A phenylalanine in a surface loop marks this site on a NodB homology domain-containing protein from Alternaria. It offers a binder both an aromatic side chain to lie against and a backbone open to hydrogen bonding. The binder here is a nanobody, numbered sequentially along its chain rather than by an antibody scheme. All structures and binding effects described below are computed, not measured.

Target sequence: MSDSNHLGVPMCLEEFGLACDGSKWPPGFNTSATPRPRLGDVPYGKKFRSCTVENKLALTYDDGPSQWTPDLLDILKEHDAKATFFVSGIKLYDDLVNHRSEKTPAIIRRMYNEGHQIAGHTWSHPDMDQLDSQQRRHELIKGEIGFVDILGFFPTYMRPPYNICGAECQTDVGELGYHVVSVEAPAISQMA

Starting nanobody: EVQLLESGGGLVQAGDSLRLSCAASGRTFSNYIMGWFRQAPGKEREFVAAIGLIGSVTYYADSVKGRFTISRDNAKNTVYLQMNSLKPEDTAIYYCAAKEAGPGFTPDSPDDYDYWGQGTQVTVSS

Folding the sequences together gives this model.
């Protein structure tokens, strides 16, 4: 279970170091058995690039939260603009080992409370096509656990790292009930 | 299955405070997002407040922000609605609702909630 340090896999030599957060599990409710209903007209699993809402500003951010995110949120609020944030799961926390800071979780809650869309960007930001199906499912489930811990729910839209999600990836993410957004698409809230 | 029972309603004067409770029984309470809705005579059921699984995320209708506080005690399987500075416009039947944690969540949509209580009457006189 914790032996990835020595087996020729991506090297993480310290179980509790920040560099190892990609291999850890966040605290919280395990969503692996949660029902995955299929609702609406937007495809599940398949990448899509079109949006049904015309003339809306399509602001999306894959980068964050960071030290700049509060300033960005201030600017968006000043201009009455909304955005979609694709968040990698390990970015939901300041330090998985310590759990002593609520700085990043508070920023995530602020994103939601100010009307922005939050969407998934996997847990550890891997090339999803280099993973097997169980590893891909874990990348999504870990993100869900973190989102539920912070927000009480998890998003159903995701953008694959590097925009890479081939046929096997698309099958796995689709079975978990995700809409897959390409880098060319408008904000997710416009896709319903 | 979850069963929900509201209590704490009554007749109060404008400006008063009132605390509603919703006791949950059945399945694991900590897996549920909890919400409060209200319905005045002749009107549609409207969202009041919601709270996430551990209590750190809350949602409020604009009409109650700053006056109402939702909270929960997972050890007691109970969600609360503290209502301060009550107005006659707050007069309604108040309903507790529950949704199992899962994909997506629209706090102000009654259709997102799986289980409902019977309601408790709150009447605010001027």
């Amino acid at each position: 279970m914790s032996d990835s340090n020595h087996l020729g896999v991506p090297m993480c030599l310290e179980e509790f170091g920040l560099a190892c957060d990609g291999s850890k599990w966040p605290p919280g409710f395990n969503t692996s058995a949660t029902p995955r209903p299929r609702l609406g007209d937007v495809p599940y699993g398949k990448k899509f690039r079109s949006c049904t809402v015309e003339n809306k500003l399509a602001l999306t951010y894959d980068d964050g939260p960071s030290q700049w995110t509060p300033d960005l949120l201030d600017i968006l609020k000043e201009h009455d603009a909304k955005a979609t944030f694709f968040v990698s799961g390990i970015k939901l926390y300041d330090d998985l080992v310590n759990h002593r800071s609520e700085k990043t979780p508070a920023i995530i809650r602020r994103m939601y409370n100010e009307g922005h869309q939050i969407a998934g960007h996997t847990w550890s930001h891997p090339d999803m096509d280099q993973l097997d199906s169980q590893q891909r499912r874990h990348e999504l489930i870990k993100g869900e656990i973190g989102f539920v811990d912070i927000l009480g729910f998890f998003p159903t839209y995701m953008r694959p790292p590097y925009n890479i999600c081939g046929a096997e990836c698309q099958t796995d993410v689709g079975e978990l009930g995700y809409h897959v957004v390409s880098v060319e698409a408008p904000a997710i809230s416009q896709m319903a | 299955e979850v069963q929900l029972l509201e209590s704490g309603g009554g007749l109060v004067q404008a400006g008063d405070s009132l605390r509603l409770s919703c006791a949950a029984s059945g399945r694991t309470f900590s897996n549920y997002i909890m919400g409060w809705f209200r319905q005045a005579p002749g009107k549609e059921r409207e969202f009041v407040a919601a709270i996430g699984l551990i209590g750190s995320v809350t949602y409020y209708a604009d009409s109650v922000k700053g006056r109402f506080t939702i909270s929960r005690d997972n050890a007691k399987n109970t969600v609360y609605l503290q209502m301060n500075s009550l107005k006659p416009e707050d007069t309604a039947i108040y309903y507790c609702a529950a949704k199992e944690a899962g994909p997506g969540f629209t706090p102000d949509s009654p259709d997102d909630y799986d289980y409902w209580g019977q309601g408790t009457q709150v009447t605010v006189s001027s």

That phenylalanine is the target's F154. In the nanobody's CDR3, G102 and G104 hydrogen-bond to it backbone to backbone, while P103 rests against it and the target's T156. CDR2 reaches toward the target's helical residues R109, Y112 and L151, and CDR1 meets its F29 and G152. Each trial makes substitutions in the template, the best design so far, and is judged against it.

Trial 1, G102Y, is predicted to be damaging. The glycine bonds to the backbone of the target's F154, whereas the tyrosine variant cannot be placed with confidence. Glycine lets two chains approach closely, and a ring may obstruct that approach.

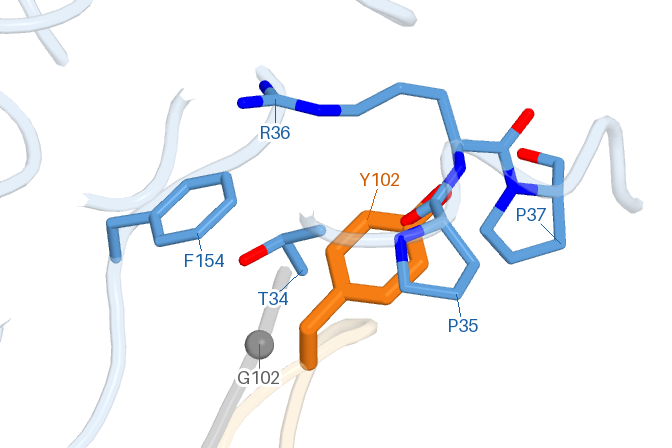
G102Y laid onto the earlier pose near target P35, P37 and F154, with the old side chain gray, the new one orange and target residues blue. Dashes in these pictures mark polar contacts in a single prediction; the text counts only contacts that most of the models share.

In trial 2, G102F is also predicted to be damaging, again with no reliable pose. Phenylalanine is tyrosine without the hydroxyl, so the difficulty more likely lies in adding bulk or giving up glycine's flexibility.

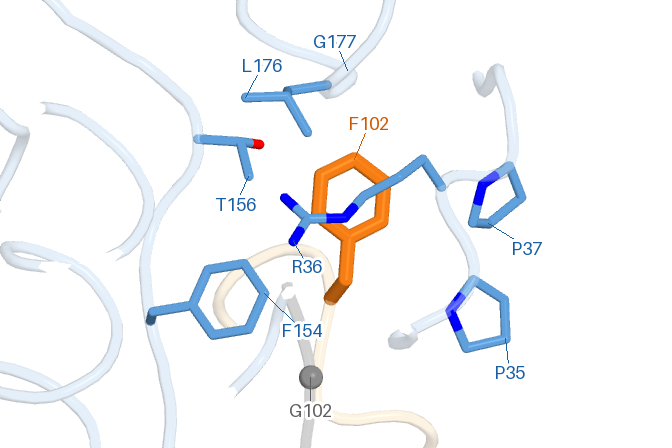
G102F beside target P35, P37, F154 and T156.

Trial 3 makes L53I/Y59M in CDR2, and the prediction is damaging. In the template, L53 lies against the target's G152, while Y59 leans on the target's Y112 and hydrogen-bonds to the backbone of its L151. The variant's position is uncertain. Methionine lacks tyrosine's ring and hydroxyl, but isoleucine's branching could matter too.

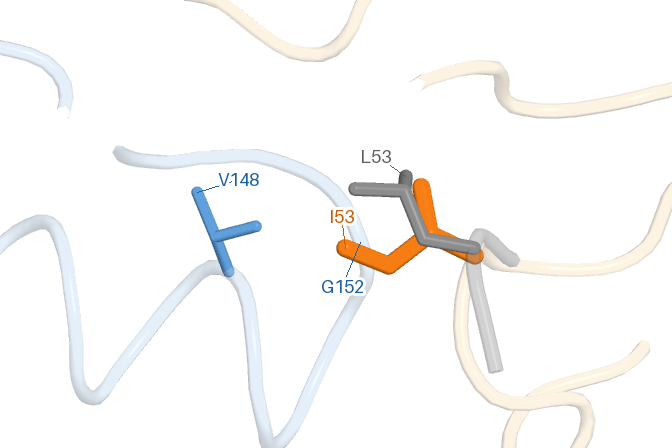
L53I beside target V148 and G152.

L53I/P103T, in trial 4, is predicted to be damaging. No dependable pose emerges to show what replaces the contacts of L53 with the target's G152, or of P103 with its F154 and T156. Threonine may loosen a loop that proline stiffens, though either substitution could be responsible.

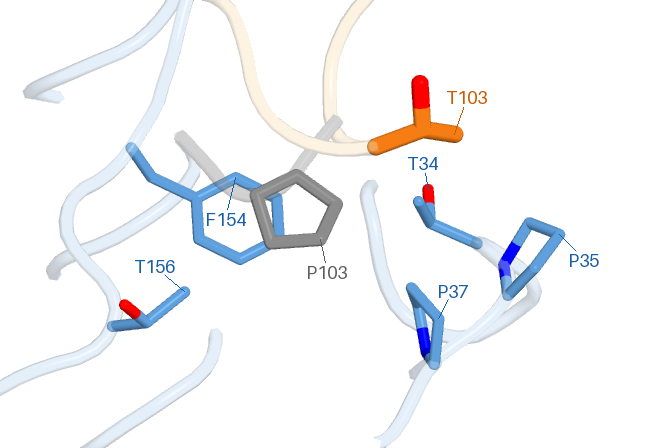
P103T laid onto the earlier pose near target P37, F154 and T156.

Trial 5, S56A/Y59H, is predicted to be tolerated, ranking about level with the template. S56 only grazes the target's R109 and D149, so alanine may forfeit little, and histidine is aromatic and polar like the tyrosine it replaces. The variant has no trustworthy pose, however, so this reading is tentative and the template stays.

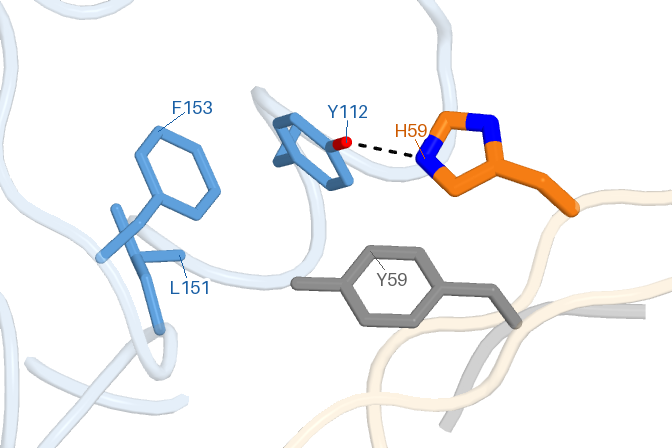
Y59H beside target Y112, L151 and F153.

For trial 6, I54L/G102V, the predicted effect is damaging. I54 hardly reaches the target's D149, while G102 bonds to its F154, and the variant's placement is unresolved. The earlier glycine replacements make valine the likelier cause, although it is not tested alone.

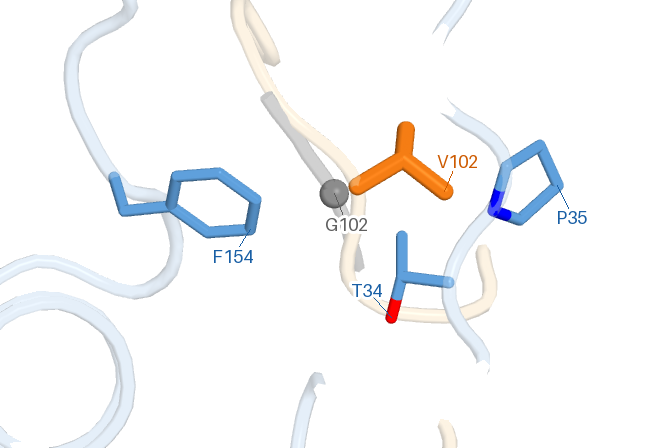
G102V beside target T34, P35 and F154.

Trial 7 introduces P103E, which is predicted to be damaging and yields no convincing pose. Proline sets a compact nonpolar ring against the target's F154 and T156. A flexible, charged glutamate plausibly offers neither that fit nor that rigidity.

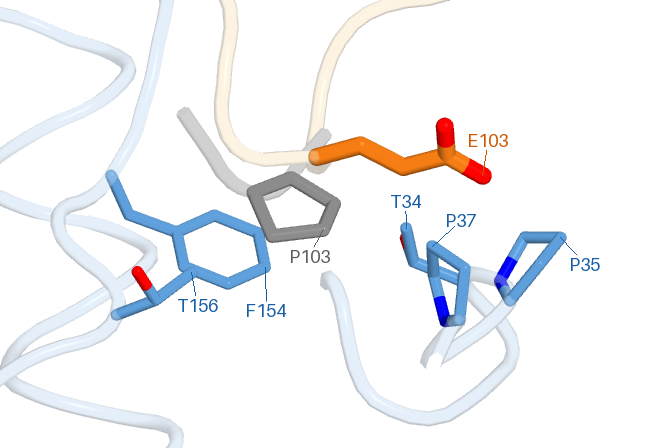
P103E laid onto the earlier pose near target P37, F154 and T156.

In trial 8, I54T/G104A is predicted to be strongly advantageous. A104 keeps the backbone bond to the target's F154, and the nanobody's P107 now settles against the target's F153. T54 makes no lasting contact, where isoleucine brushed the target's D149. Alanine may steady CDR3, and threonine may suit an acidic neighbor better, but their contributions cannot be separated. Both substitutions enter the template.

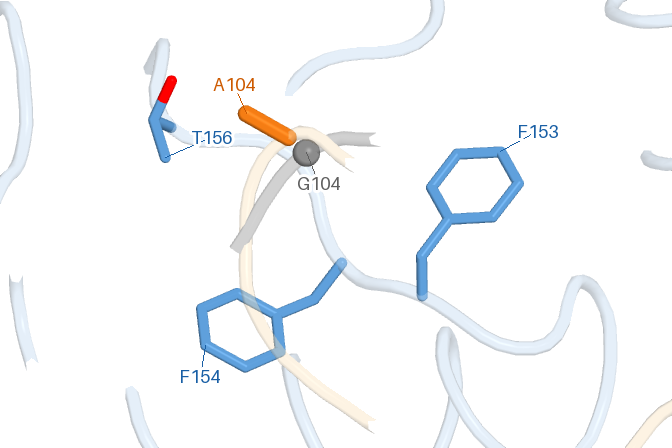
G104A beside target F153, F154 and T156.

Trial 9, S56Y, is predicted to be severely damaging. Serine sits at the margin of the target's R109 and D149, and with tyrosine the complex cannot be modelled confidently. This long ring may fit poorly there, though no contacts are available to show it.

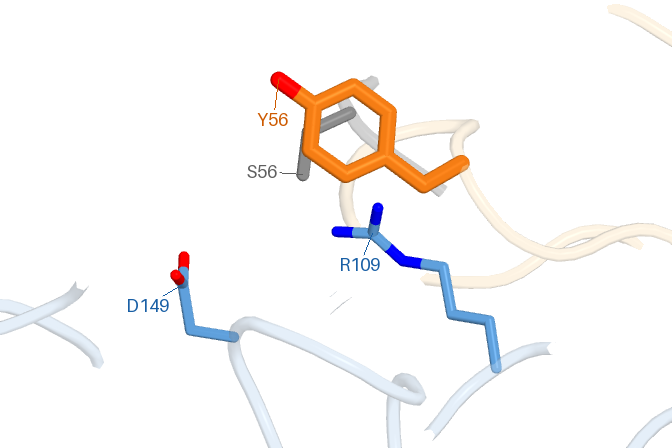
S56Y beside target R109 and D149.

Trial 10 combines G102F/P107V and is predicted to be damaging. F102 touches the target's P37 and T156 but gives up the backbone bond to its F154. V107 retains proline's contacts with the target's Y112 and F153, adding a backbone hydrogen bond to the former. The whole nanobody shifts: N31 moves from the target's F29 to its P35, I33 moves from its G152 to its F153, and V57 leaves its R109. The new contacts apparently do not repay the loss of the original arrangement.

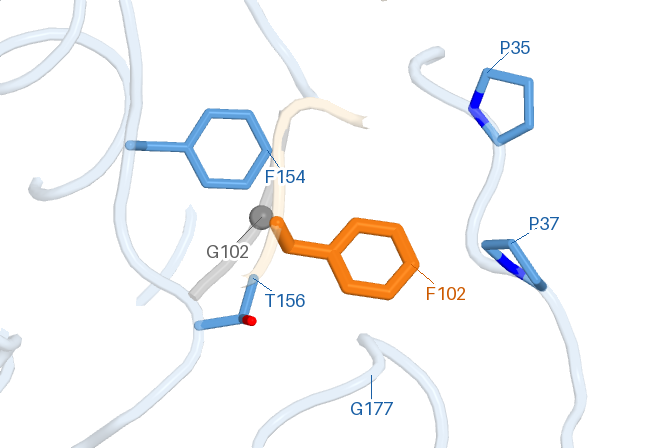
G102F near target P37, F154 and T156, with the old binder laid onto the new pose.

A104P, in trial 11, is predicted to be highly damaging, and no credible pose results. Alanine bonds through its backbone to the target's F154. Proline has no amide hydrogen to donate and restricts the backbone's shape, either of which could break that pairing.

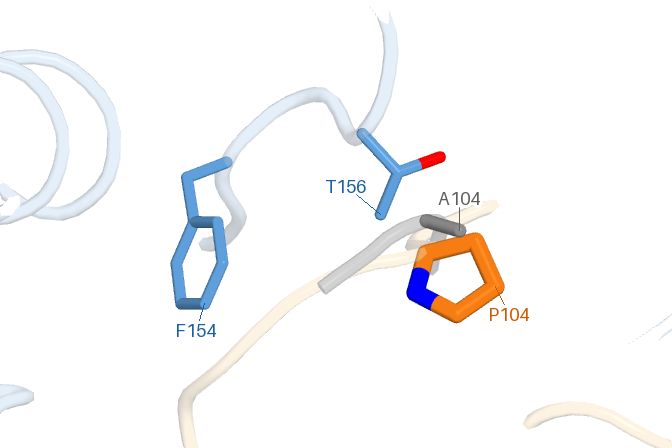
A104P laid onto the earlier pose near target F154 and T156.

Trial 12 tests P103F, with a strongly damaging predicted effect. The new ring meets the target's P37 instead of its F154 and T156. The nanobody is displaced, with V57 trading the target's R109 for its L151 and G152, and CDR1 losing contacts with its F29 and G152. Since glutamate also fares poorly here, proline's shape seems to matter more than hydrophobicity alone.

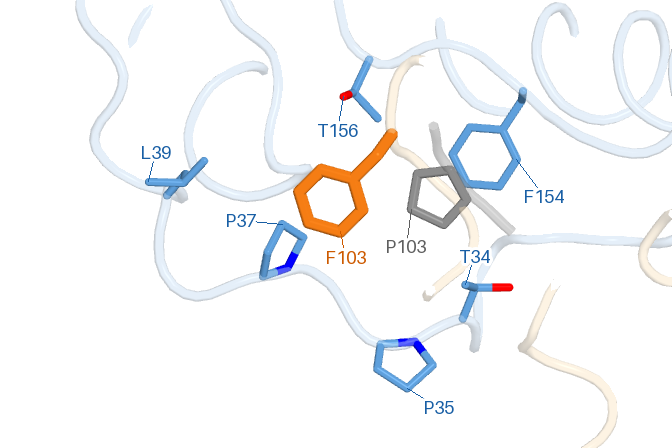
P103F beside target P37, F154 and T156.

In trial 13, G102M/P103D is predicted to be damaging. M102 spreads across the target's R36, P37, F154 and T156. D103 takes over the backbone bond to the target's F154 and adds one to its T156, but loses proline's packing. The nanobody slides much as in trial 10, suggesting that a long side chain at 102 finds room only by moving the other loops.

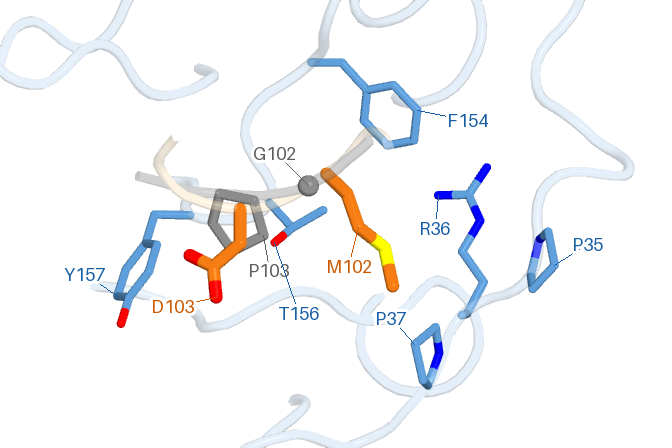
G102M/P103D near target R36, P37, F154 and T156, with the old binder laid onto the new pose.

Trial 14, L53P, is predicted to be advantageous. In the current template, leucine touches the target's F29 and V148, and proline keeps only V148. The gains appear nearby: T54 and S56 hydrogen-bond to the target's D149, and V57 meets its L151. Proline probably shapes CDR2 so that these neighbors reach their partners. L53P is carried forward.

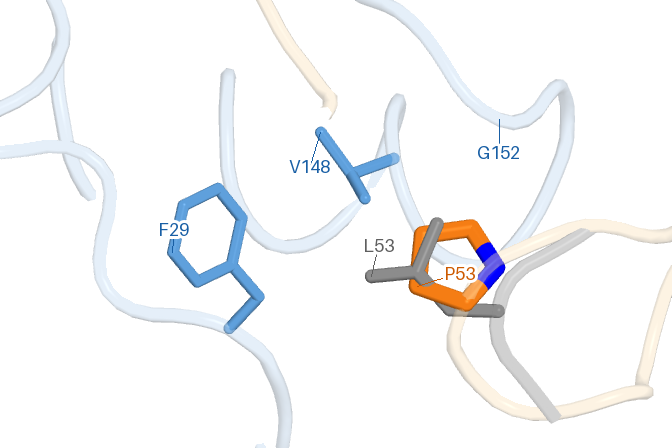
L53P beside target F29, V148 and G152.

For trial 15, I33L/S56H, the prediction is advantageous. L33 sits against the target's G152, which isoleucine only skims. H56 preserves serine's hydrogen bonds, to the target's D149 and through its own backbone to the target's R109. Both H56 and T54 now also pack against that aspartate. Histidine is shorter than the tyrosine tried earlier and meets a CDR2 that now contains proline, which may explain the difference. The pair shares the credit and joins the template.

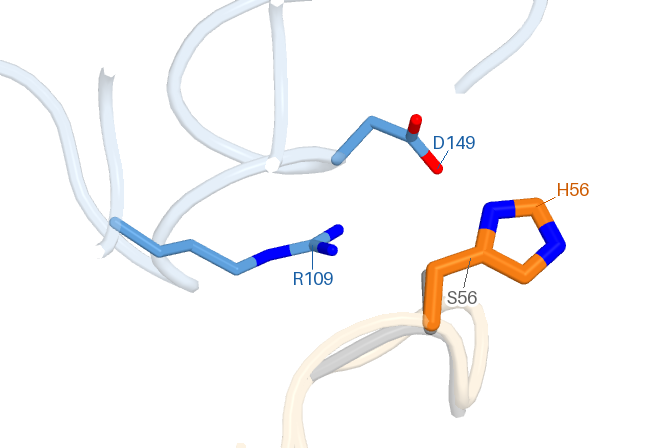
S56H beside target R109 and D149.

Trial 16, P53I/F105L, is predicted to be very damaging. I53 still touches the target's V148, and L105 its F153, yet H56 loses its backbone bond to the target's R109 and its packing on D149. This fits the idea that proline positions CDR2, although losing the aromatic ring at 105 may also contribute.

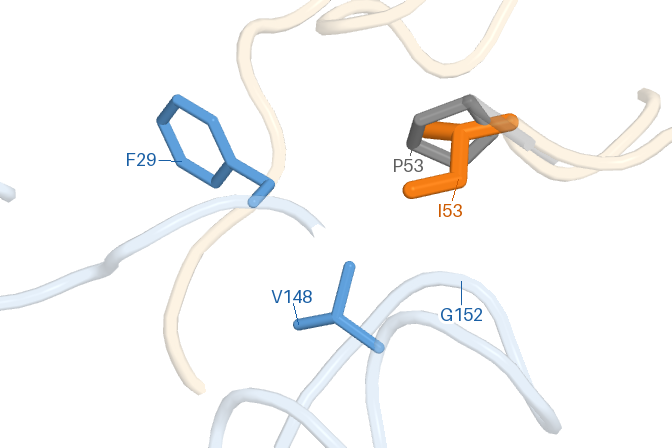
P53I beside target F29, V148 and G152.

In trial 17, G52D is predicted to be severely damaging, leaving the pose undetermined. The nanobody's glycine lies just within reach of the target's G152. Aspartate may crowd this close approach or bring unwelcome charge near the target's D149.

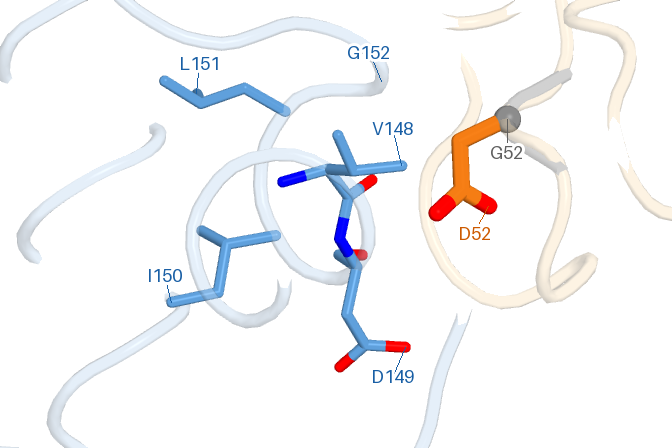
G52D laid onto the earlier pose near target D149, L151 and G152.

The best design overall is the template from trial 15, carrying I33L/L53P/I54T/S56H/G104A. Its modelled interface is confident, and it is predicted to be far better than the start.

Final nanobody: EVQLLESGGGLVQAGDSLRLSCAASGRTFSNYLMGWFRQAPGKEREFVAAIGPTGHVTYYADSVKGRFTISRDNAKNTVYLQMNSLKPEDTAIYYCAAKEAGPAFTPDSPDDYDYWGQGTQVTVSS

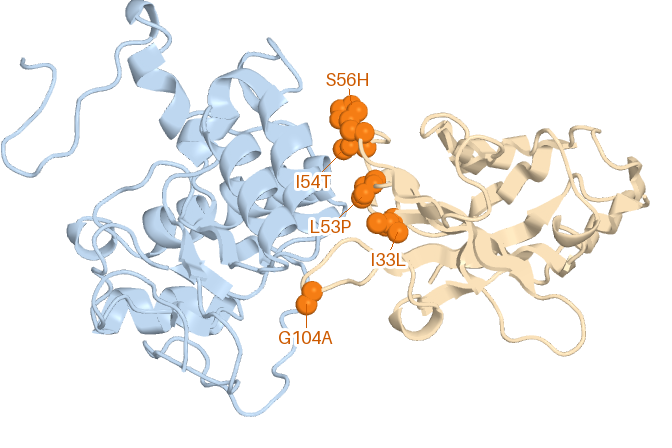
The final complex, with the target pale blue, the nanobody pale orange and side chains that differ from the start as orange spheres.

The predictions favor a binder that follows the target's stretch from V148 to F154 closely. In CDR3, they favor glycine at 102 and a small residue such as alanine at 104 to pair with the backbone of the target's F154, with proline between them and F105 and P107 against the target's F153. In CDR2, they favor proline at 53 against the target's V148, and hydrogen-bonding side chains of modest size at 54 and 56 for its D149. Nonpolar V57 and aromatic Y59 cover the target's R109, Y112 and L151, while L33 meets its G152, and N31, E100 and A101 meet its F29. The predictions argue against bulk at 102, replacing proline at 103, proline at 104, tyrosine at 56 and aspartate at 52, and against new contacts that come at the price of shifting the whole binder.